Target, HPr family phosphocarrier protein from Ferrimonas aestuarii: MSLTRRLKVVNRLGLHARAATRLAQVANSFDAEIEVSHGDQQASANSVLALLMLQTCQGEEVEVHCSGEQAEQAMDAITTLFSSRFDEED
Starting binder, a nanobody (VHH): QVQLQESGGGLVQAGGSLRLSCAASGRTRRILTMGWFRQAPGKEREFVAAIQFIFERTYDADSVKGRFAISRDNAKNTVYLQMNSLKPEDTAVYYCAASELVSGVADPERYAYWGQGTQVTVSS

Residues were numbered sequentially along each chain, not by an antibody scheme. Structures and outcomes alike were computed, not measured, so nothing below shows that any design really binds.

The target site was formed by helical residues and neighboring loops. Target R22, F30, T80 and L81 gave it a partly greasy side, while target E69, D76 and D87 supplied negative charge. In the starting model, binder CDR1 placed R30 against target E69 and Q70, and L32 against F30. In CDR2, I54 and F55 covered target F30, T80 and L81, while R57 paired with D87 and H-bonded to S84. In CDR3, E100 H-bonded to target Q73, L101 lay against Q73 and D76, V102 touched D76, A77 and T80, and S103 H-bonded to D76. The backbones of I54, V102 and S103 added H-bonds to target R22, D76 and D76.

### Trial 1: L101F

The substitution was L101F in CDR3, and computed binding went up. L101 had rested on target Q73 and D76; F101 kept both contacts and added E72. The larger aromatic side chain probably covered more of the helix surface. F101 was carried forward in the new incumbent.

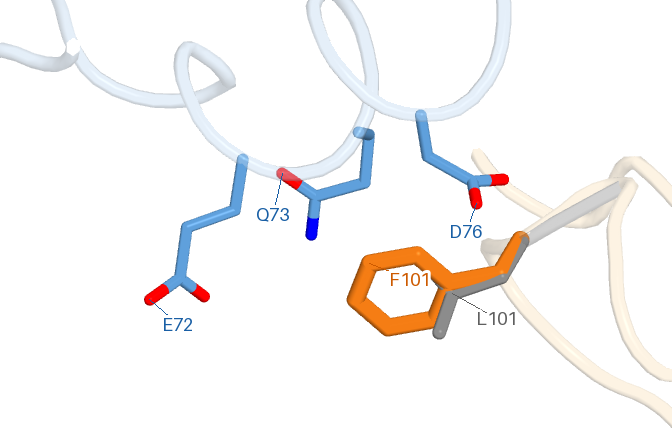
L101F beside target E72, Q73 and D76, with the old side chain gray, the new one orange and the target residues blue. Only one of the repeated predictions is pictured each time, with dashes for its possible hydrogen bonds; some don't hold up in repeat predictions, and the text doesn't count them.

### Trial 2: F55R/R57Q/F101P

This trial combined F55R and R57Q in CDR2 with F101P in CDR3. Computed binding fell sharply, and the incumbent stayed. F55 had covered target T80 and L81, R57 had paired with D87 and H-bonded to S84, and F101 had lain on E72, Q73 and D76. The model found no reliable placement for the variant, so its new contacts cannot be read. Losing two greasy side chains and a charge pair together is a likely cause, but the shares cannot be separated.

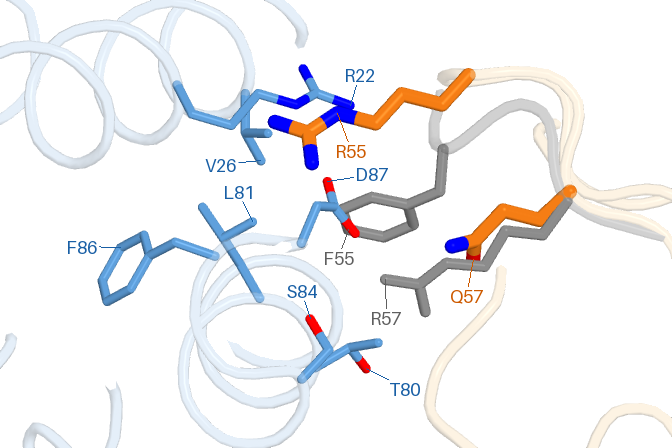
F55R and R57Q laid onto the earlier pose, near target R22, V26, T80, L81, S84, F86 and D87.

### Trial 3: L32I/F101R/R110E

L32I in CDR1 was joined by F101R and R110E in CDR3; computed binding dropped a long way and the incumbent was kept. Before the change, L32 touched target F30, F101 covered E72, Q73 and D76, and R110 formed a salt bridge with D76. No dependable pose emerged afterward. R110E set a negative charge where a positive one had met acidic D76, which probably hurt, though the trial did not isolate it.

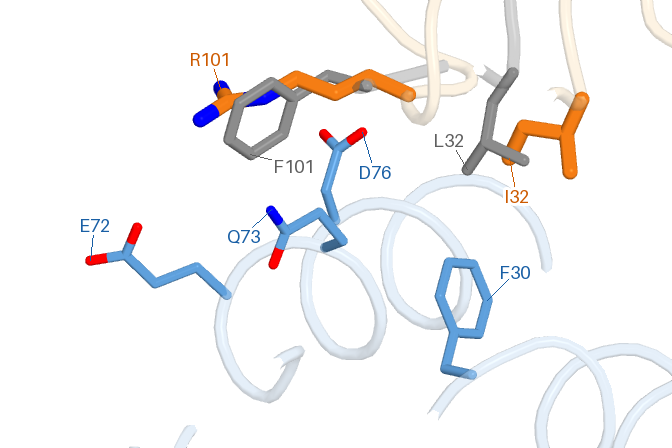
L32I and F101R near target F30, E72, Q73 and D76.

### Trial 4: V102P

With V102P in CDR3, computed binding fell sharply, leaving the incumbent in place. V102 had touched target D76, A77 and T80, and its backbone had H-bonded to D76. The binder's position could no longer be modelled with confidence. Proline ties its side chain back into the backbone, so it was probably a poor fit where the backbone itself made a contact.

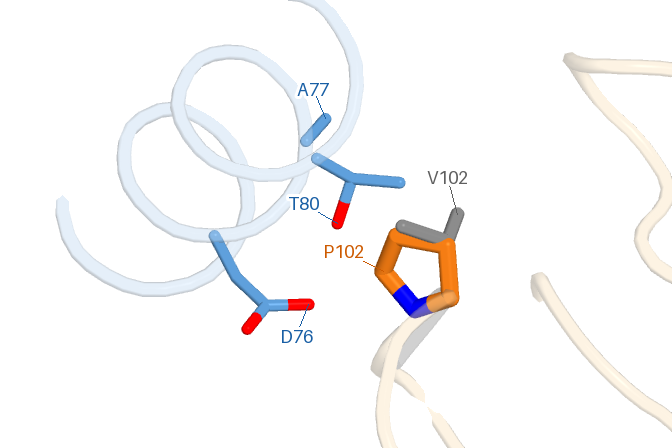
V102P near target D76, A77 and T80.

### Trial 5: R30L/E100D/V102I

The substitutions were R30L in CDR1 and E100D/V102I in CDR3. The result was a large drop in computed binding, and the incumbent stood. R30 had formed salt bridges with target D31 and E69 and lain against Q70; E100 had H-bonded to Q73; V102 had covered D76, A77 and T80 and H-bonded to D76 through its backbone. The variant gave no trustworthy pose. R30L removed a charge, while the other two changes were modest in size, and the contacts do not show which mattered.

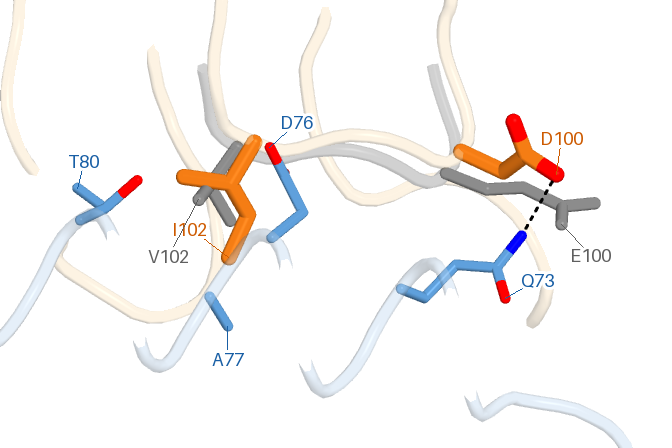
E100D and V102I near target Q73, D76, A77 and T80.

### Trial 6: S103Y

S103Y, a single CDR3 substitution, sent computed binding far down, and it was not carried forward. S103 had H-bonded to target D76 through both its side chain and its backbone. With tyrosine there, the model could not place the binder reliably. The likely problem was bulk: tyrosine is much larger than the serine that had fitted beside D76.

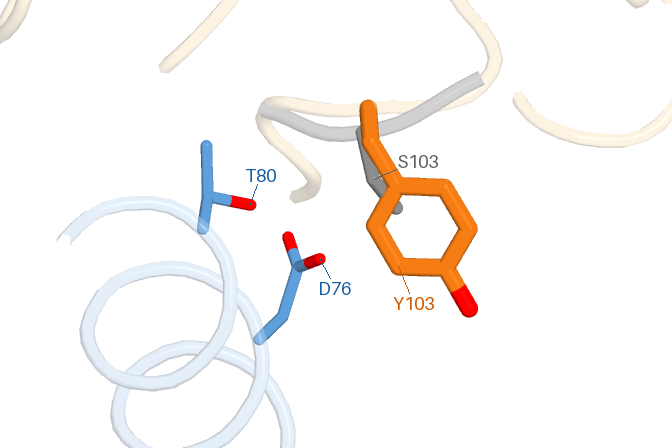
S103Y near target D76 and T80.

### Trial 7: R30Y/L32Y/R57H

Here R30Y and L32Y in CDR1 came with R57H in CDR2. Computed binding went down, though less steeply than in a collapse of the pose, and the incumbent remained. Y30 replaced salt bridges to target D31 and E69 with H-bonds, keeping its contact with Q70. Y32 still touched F30 and gained H-bonds to Q70 and the backbone of S29. H57, however, lost R57's H-bond to S84 and salt bridge with D87. That loss may have outweighed the gains, but the three effects were not separated.

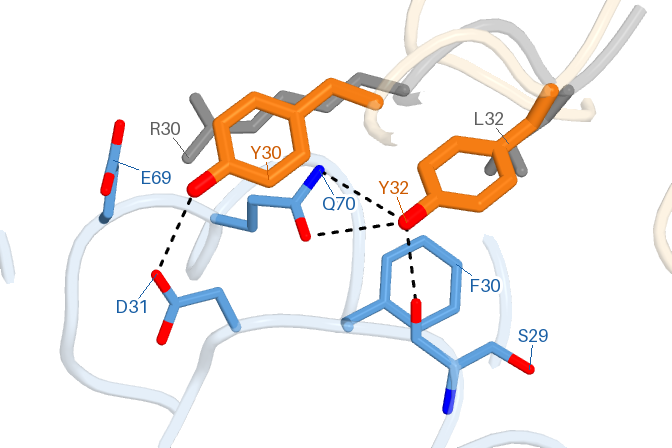
R30Y and L32Y near target S29, F30, D31, E69 and Q70.

### Trial 8: L32S

L32S in CDR1 raised computed binding, and S32 entered the new incumbent. L32 had lain against target F30, whereas S32 made only marginal contact with it. Nearby, binder I54 gained a contact with target S29. A smaller side chain at 32 may have let the neighboring loop settle closer, an inference that rests on that one gain.

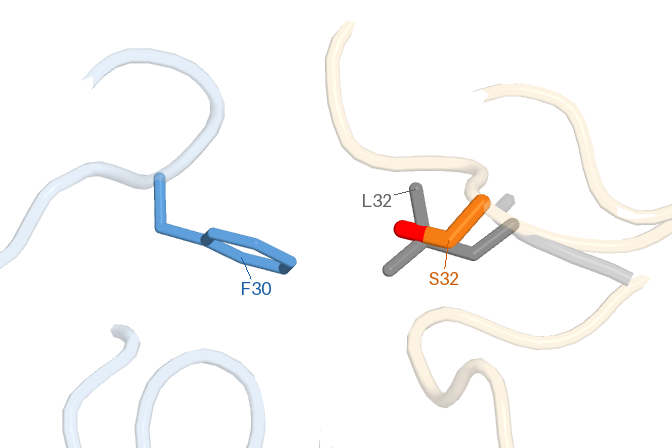
L32S near target F30.

### Trial 9: R29K/Q52D/F55L

R29K in CDR1 and Q52D/F55L in CDR2 were made together. Computed binding went up, and all three became part of the incumbent. L55 still covered target T80 and L81, and its backbone now H-bonded to R22, a role I54's backbone gave up. K29 lost R29's salt bridge with D31; position 52 had no lasting contact before or after. R30 also lost its link to D31, and E100 its packing against Q73, though not its H-bond. The shift at 55 fits the gain, but no single substitution can be credited.

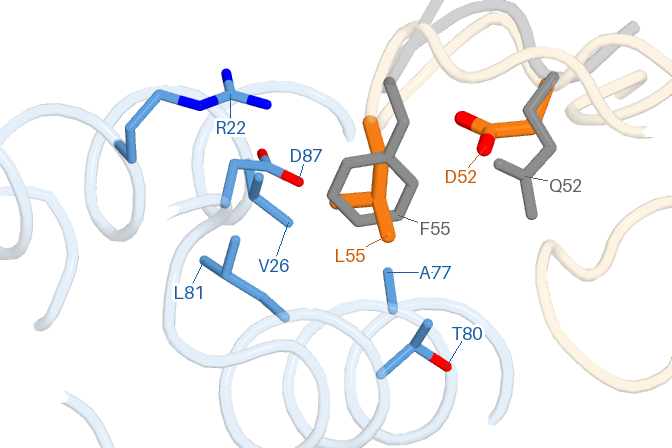
Q52D and F55L near target R22, V26, A77, T80, L81 and D87.

### Trial 10: R110Y

The lone substitution R110Y, in CDR3, cut computed binding severely, so the incumbent held. R110 had formed a salt bridge with target D76. Tyrosine carries no positive charge to replace it, which probably explains much of the loss; the variant had no confident placement from which to read new contacts.

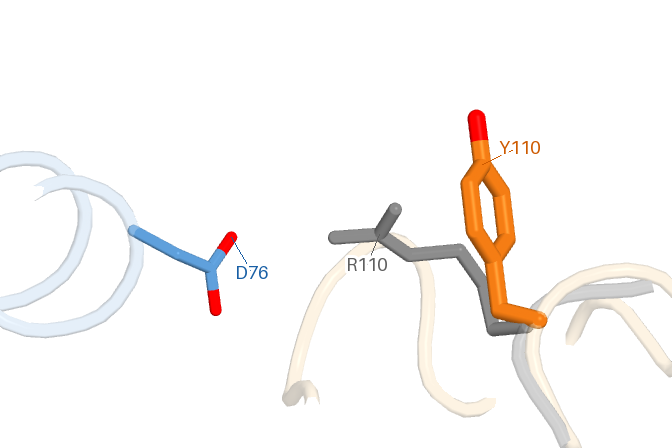
R110Y laid onto the earlier pose, near target D76.

### Trial 11: L55Y/F101N/V102R

L55Y in CDR2 was combined with F101N/V102R in CDR3, and computed binding again fell far below the incumbent. L55 had covered target T80 and L81, with a backbone H-bond to R22. F101 had lain on E72, Q73 and D76, and V102 on D76, A77 and T80. No usable pose was recovered. Two greasy CDR3 side chains had become polar or charged, a plausible cause that cannot be split from L55Y.

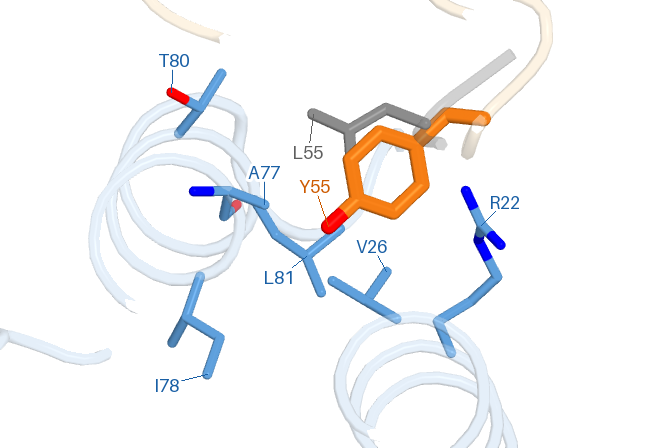
L55Y laid onto the earlier pose, near target R22, V26, A77, I78, T80 and L81.

### Trial 12: R30I

R30I in CDR1 left computed binding about level, and the incumbent was retained. R30 had formed a salt bridge with target E69 and rested on Q70; I30 only grazed Q70. The lost charge pair therefore seemed to contribute little on balance, perhaps because it lay at the margin of the contact.

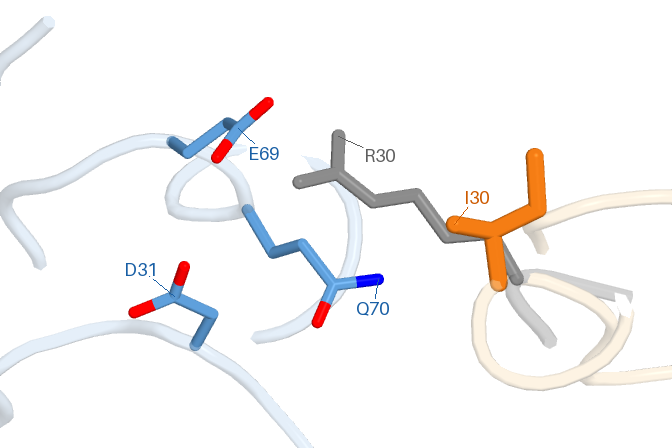
R30I near target D31, E69 and Q70.

### Trial 13: R30K/F101Y/S103G

R30K in CDR1 and F101Y/S103G in CDR3 brought a steep fall in computed binding, with no change of incumbent. K30 lost the salt bridge with target E69 and only skimmed Q70. Y101 kept F101's contacts with E72, Q73 and D76 and added an H-bond to E72. G103 kept the backbone H-bond to D76 but lacked a side chain to make the other one. That missing H-bond may have mattered, yet the contacts do not fully account for so large a drop.

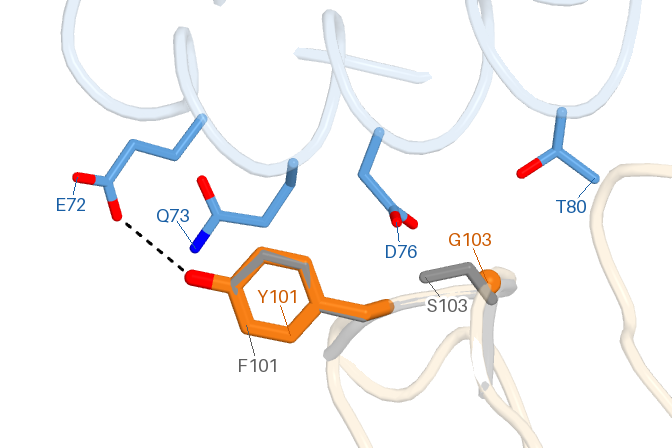
F101Y and S103G near target E72, Q73, D76 and T80.

### Trial 14: S32W

S32W in CDR1 lowered computed binding sharply and was set aside. W32 lay against target S29 and F30, where S32 had scarcely reached F30. In exchange, I54 lost its packing on F30, and L55 lost its contact with L81 and its backbone H-bond to R22, although I54's backbone picked up R22. The bulky tryptophan probably displaced the CDR2 contacts.

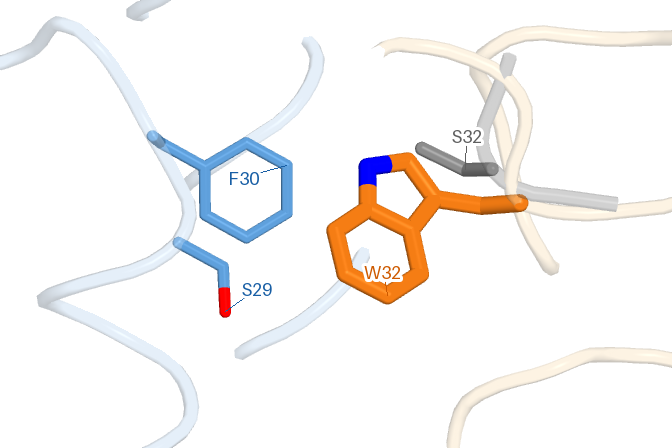
S32W near target S29 and F30.

### Trial 15: R30Y/L55I/R57K

R30Y in CDR1 joined L55I/R57K in CDR2. Computed binding went down by a large margin, and the incumbent was unchanged. Y30 kept target Q70 but lost the salt bridge with E69. I55 kept L81 and the backbone H-bond to R22 but lost T80. K57 had only slight contact with D87 and no longer H-bonded to S84. Positive charge alone apparently did not replace R57's contacts, though L55I may also have contributed.

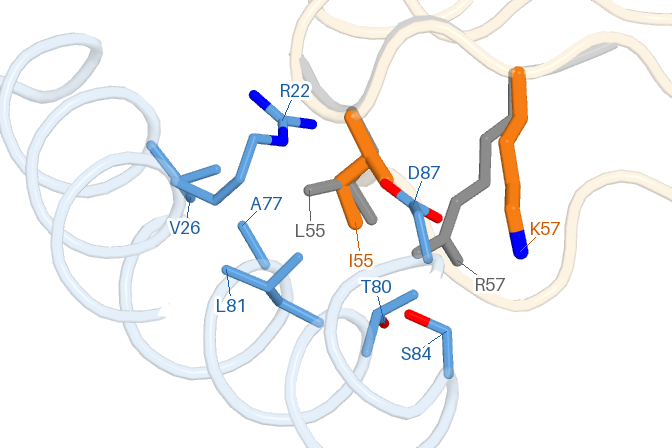
L55I and R57K near target R22, V26, A77, T80, L81, S84 and D87.

### Trial 16: K29R/R30I/S32A

All three substitutions, K29R, R30I and S32A, fell in CDR1. Computed binding was essentially unchanged, and the incumbent stayed. Position 29 had no steady target contact with either side chain. I30 gave up R30's salt bridge with target E69 and brushed Q70, while A32 lost S32's faint touch on F30. These contacts were probably peripheral, although offsetting effects cannot be excluded.

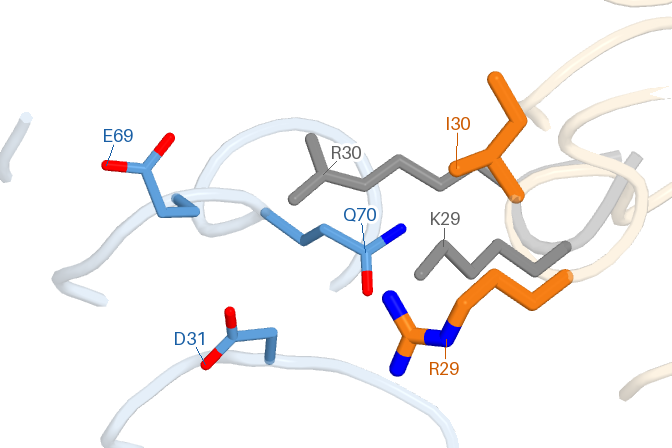
K29R and R30I near target D31, E69 and Q70.

### Trial 17: I54V/R57N/E100S

I54V/R57N in CDR2 and E100S in CDR3 produced a large loss of computed binding, so the incumbent was kept. V54 still covered target V26, S29 and F30. N57 lost R57's H-bond to S84 and salt bridge with D87, leaving a faint contact with D87; S100 likewise lost E100's H-bond to Q73. R30 regained a salt bridge with D31. Losing the polar contacts at 57 and 100 probably outweighed that gain, but their shares remain unknown.

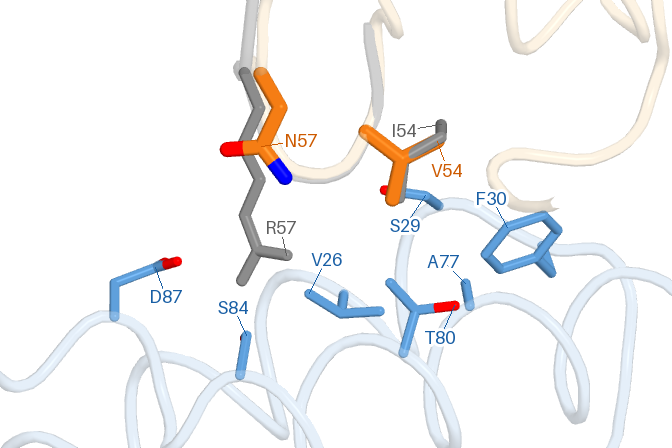
I54V and R57N near target V26, S29, F30, A77, T80, S84 and D87.

### The best design

The best design was the one from trial 9, carrying R29K, L32S, Q52D, F55L and L101F. Its computed binding was far above the start's, and its predicted interface was confident.

Final binder: QVQLQESGGGLVQAGGSLRLSCAASGRTKRISTMGWFRQAPGKEREFVAAIDFILERTYDADSVKGRFAISRDNAKNTVYLQMNSLKPEDTAVYYCAASEFVSGVADPERYAYWGQGTQVTVSS

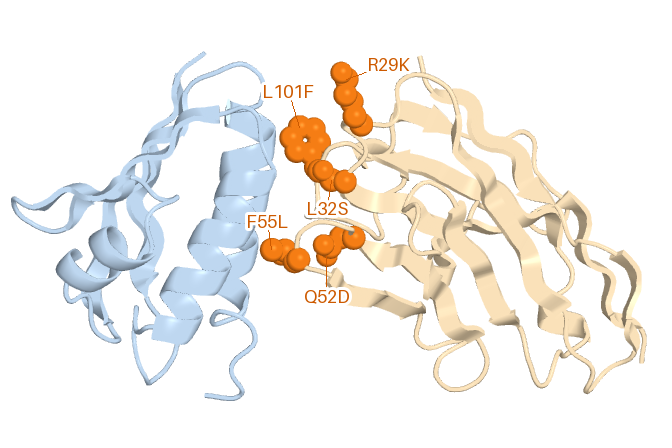
The whole final complex, with the target pale blue, the binder pale orange and the side chains that differ from the start as orange spheres.

### What this target wants from a binder

The predictions favor a CDR3 centered on target D76. R110 should stay positively charged, S103 small and able to H-bond, and V102 greasy, without proline. At 101, phenylalanine was favored over leucine, covering target E72, Q73 and D76. E100 supplied an H-bond to Q73, but its substitutions were never tested alone.

In CDR2, the predictions favor greasy side chains at 54 and 55, over target V26, S29 and F30 and over T80 and L81. Leucine at 55 came with a gain, though alongside other substitutions. Arginine at 57 is best kept: histidine, lysine, asparagine and glutamine all appeared in weaker combinations, though none was isolated.

CDR1 looked more forgiving. Position 32 favored something small, with serine ahead of leucine and tryptophan strongly disfavored. R30 could become isoleucine with little predicted change, despite losing its pairing with target E69. The main things to avoid are bulk at 32 or 103, proline at 102, and loss of the positive charge at 110.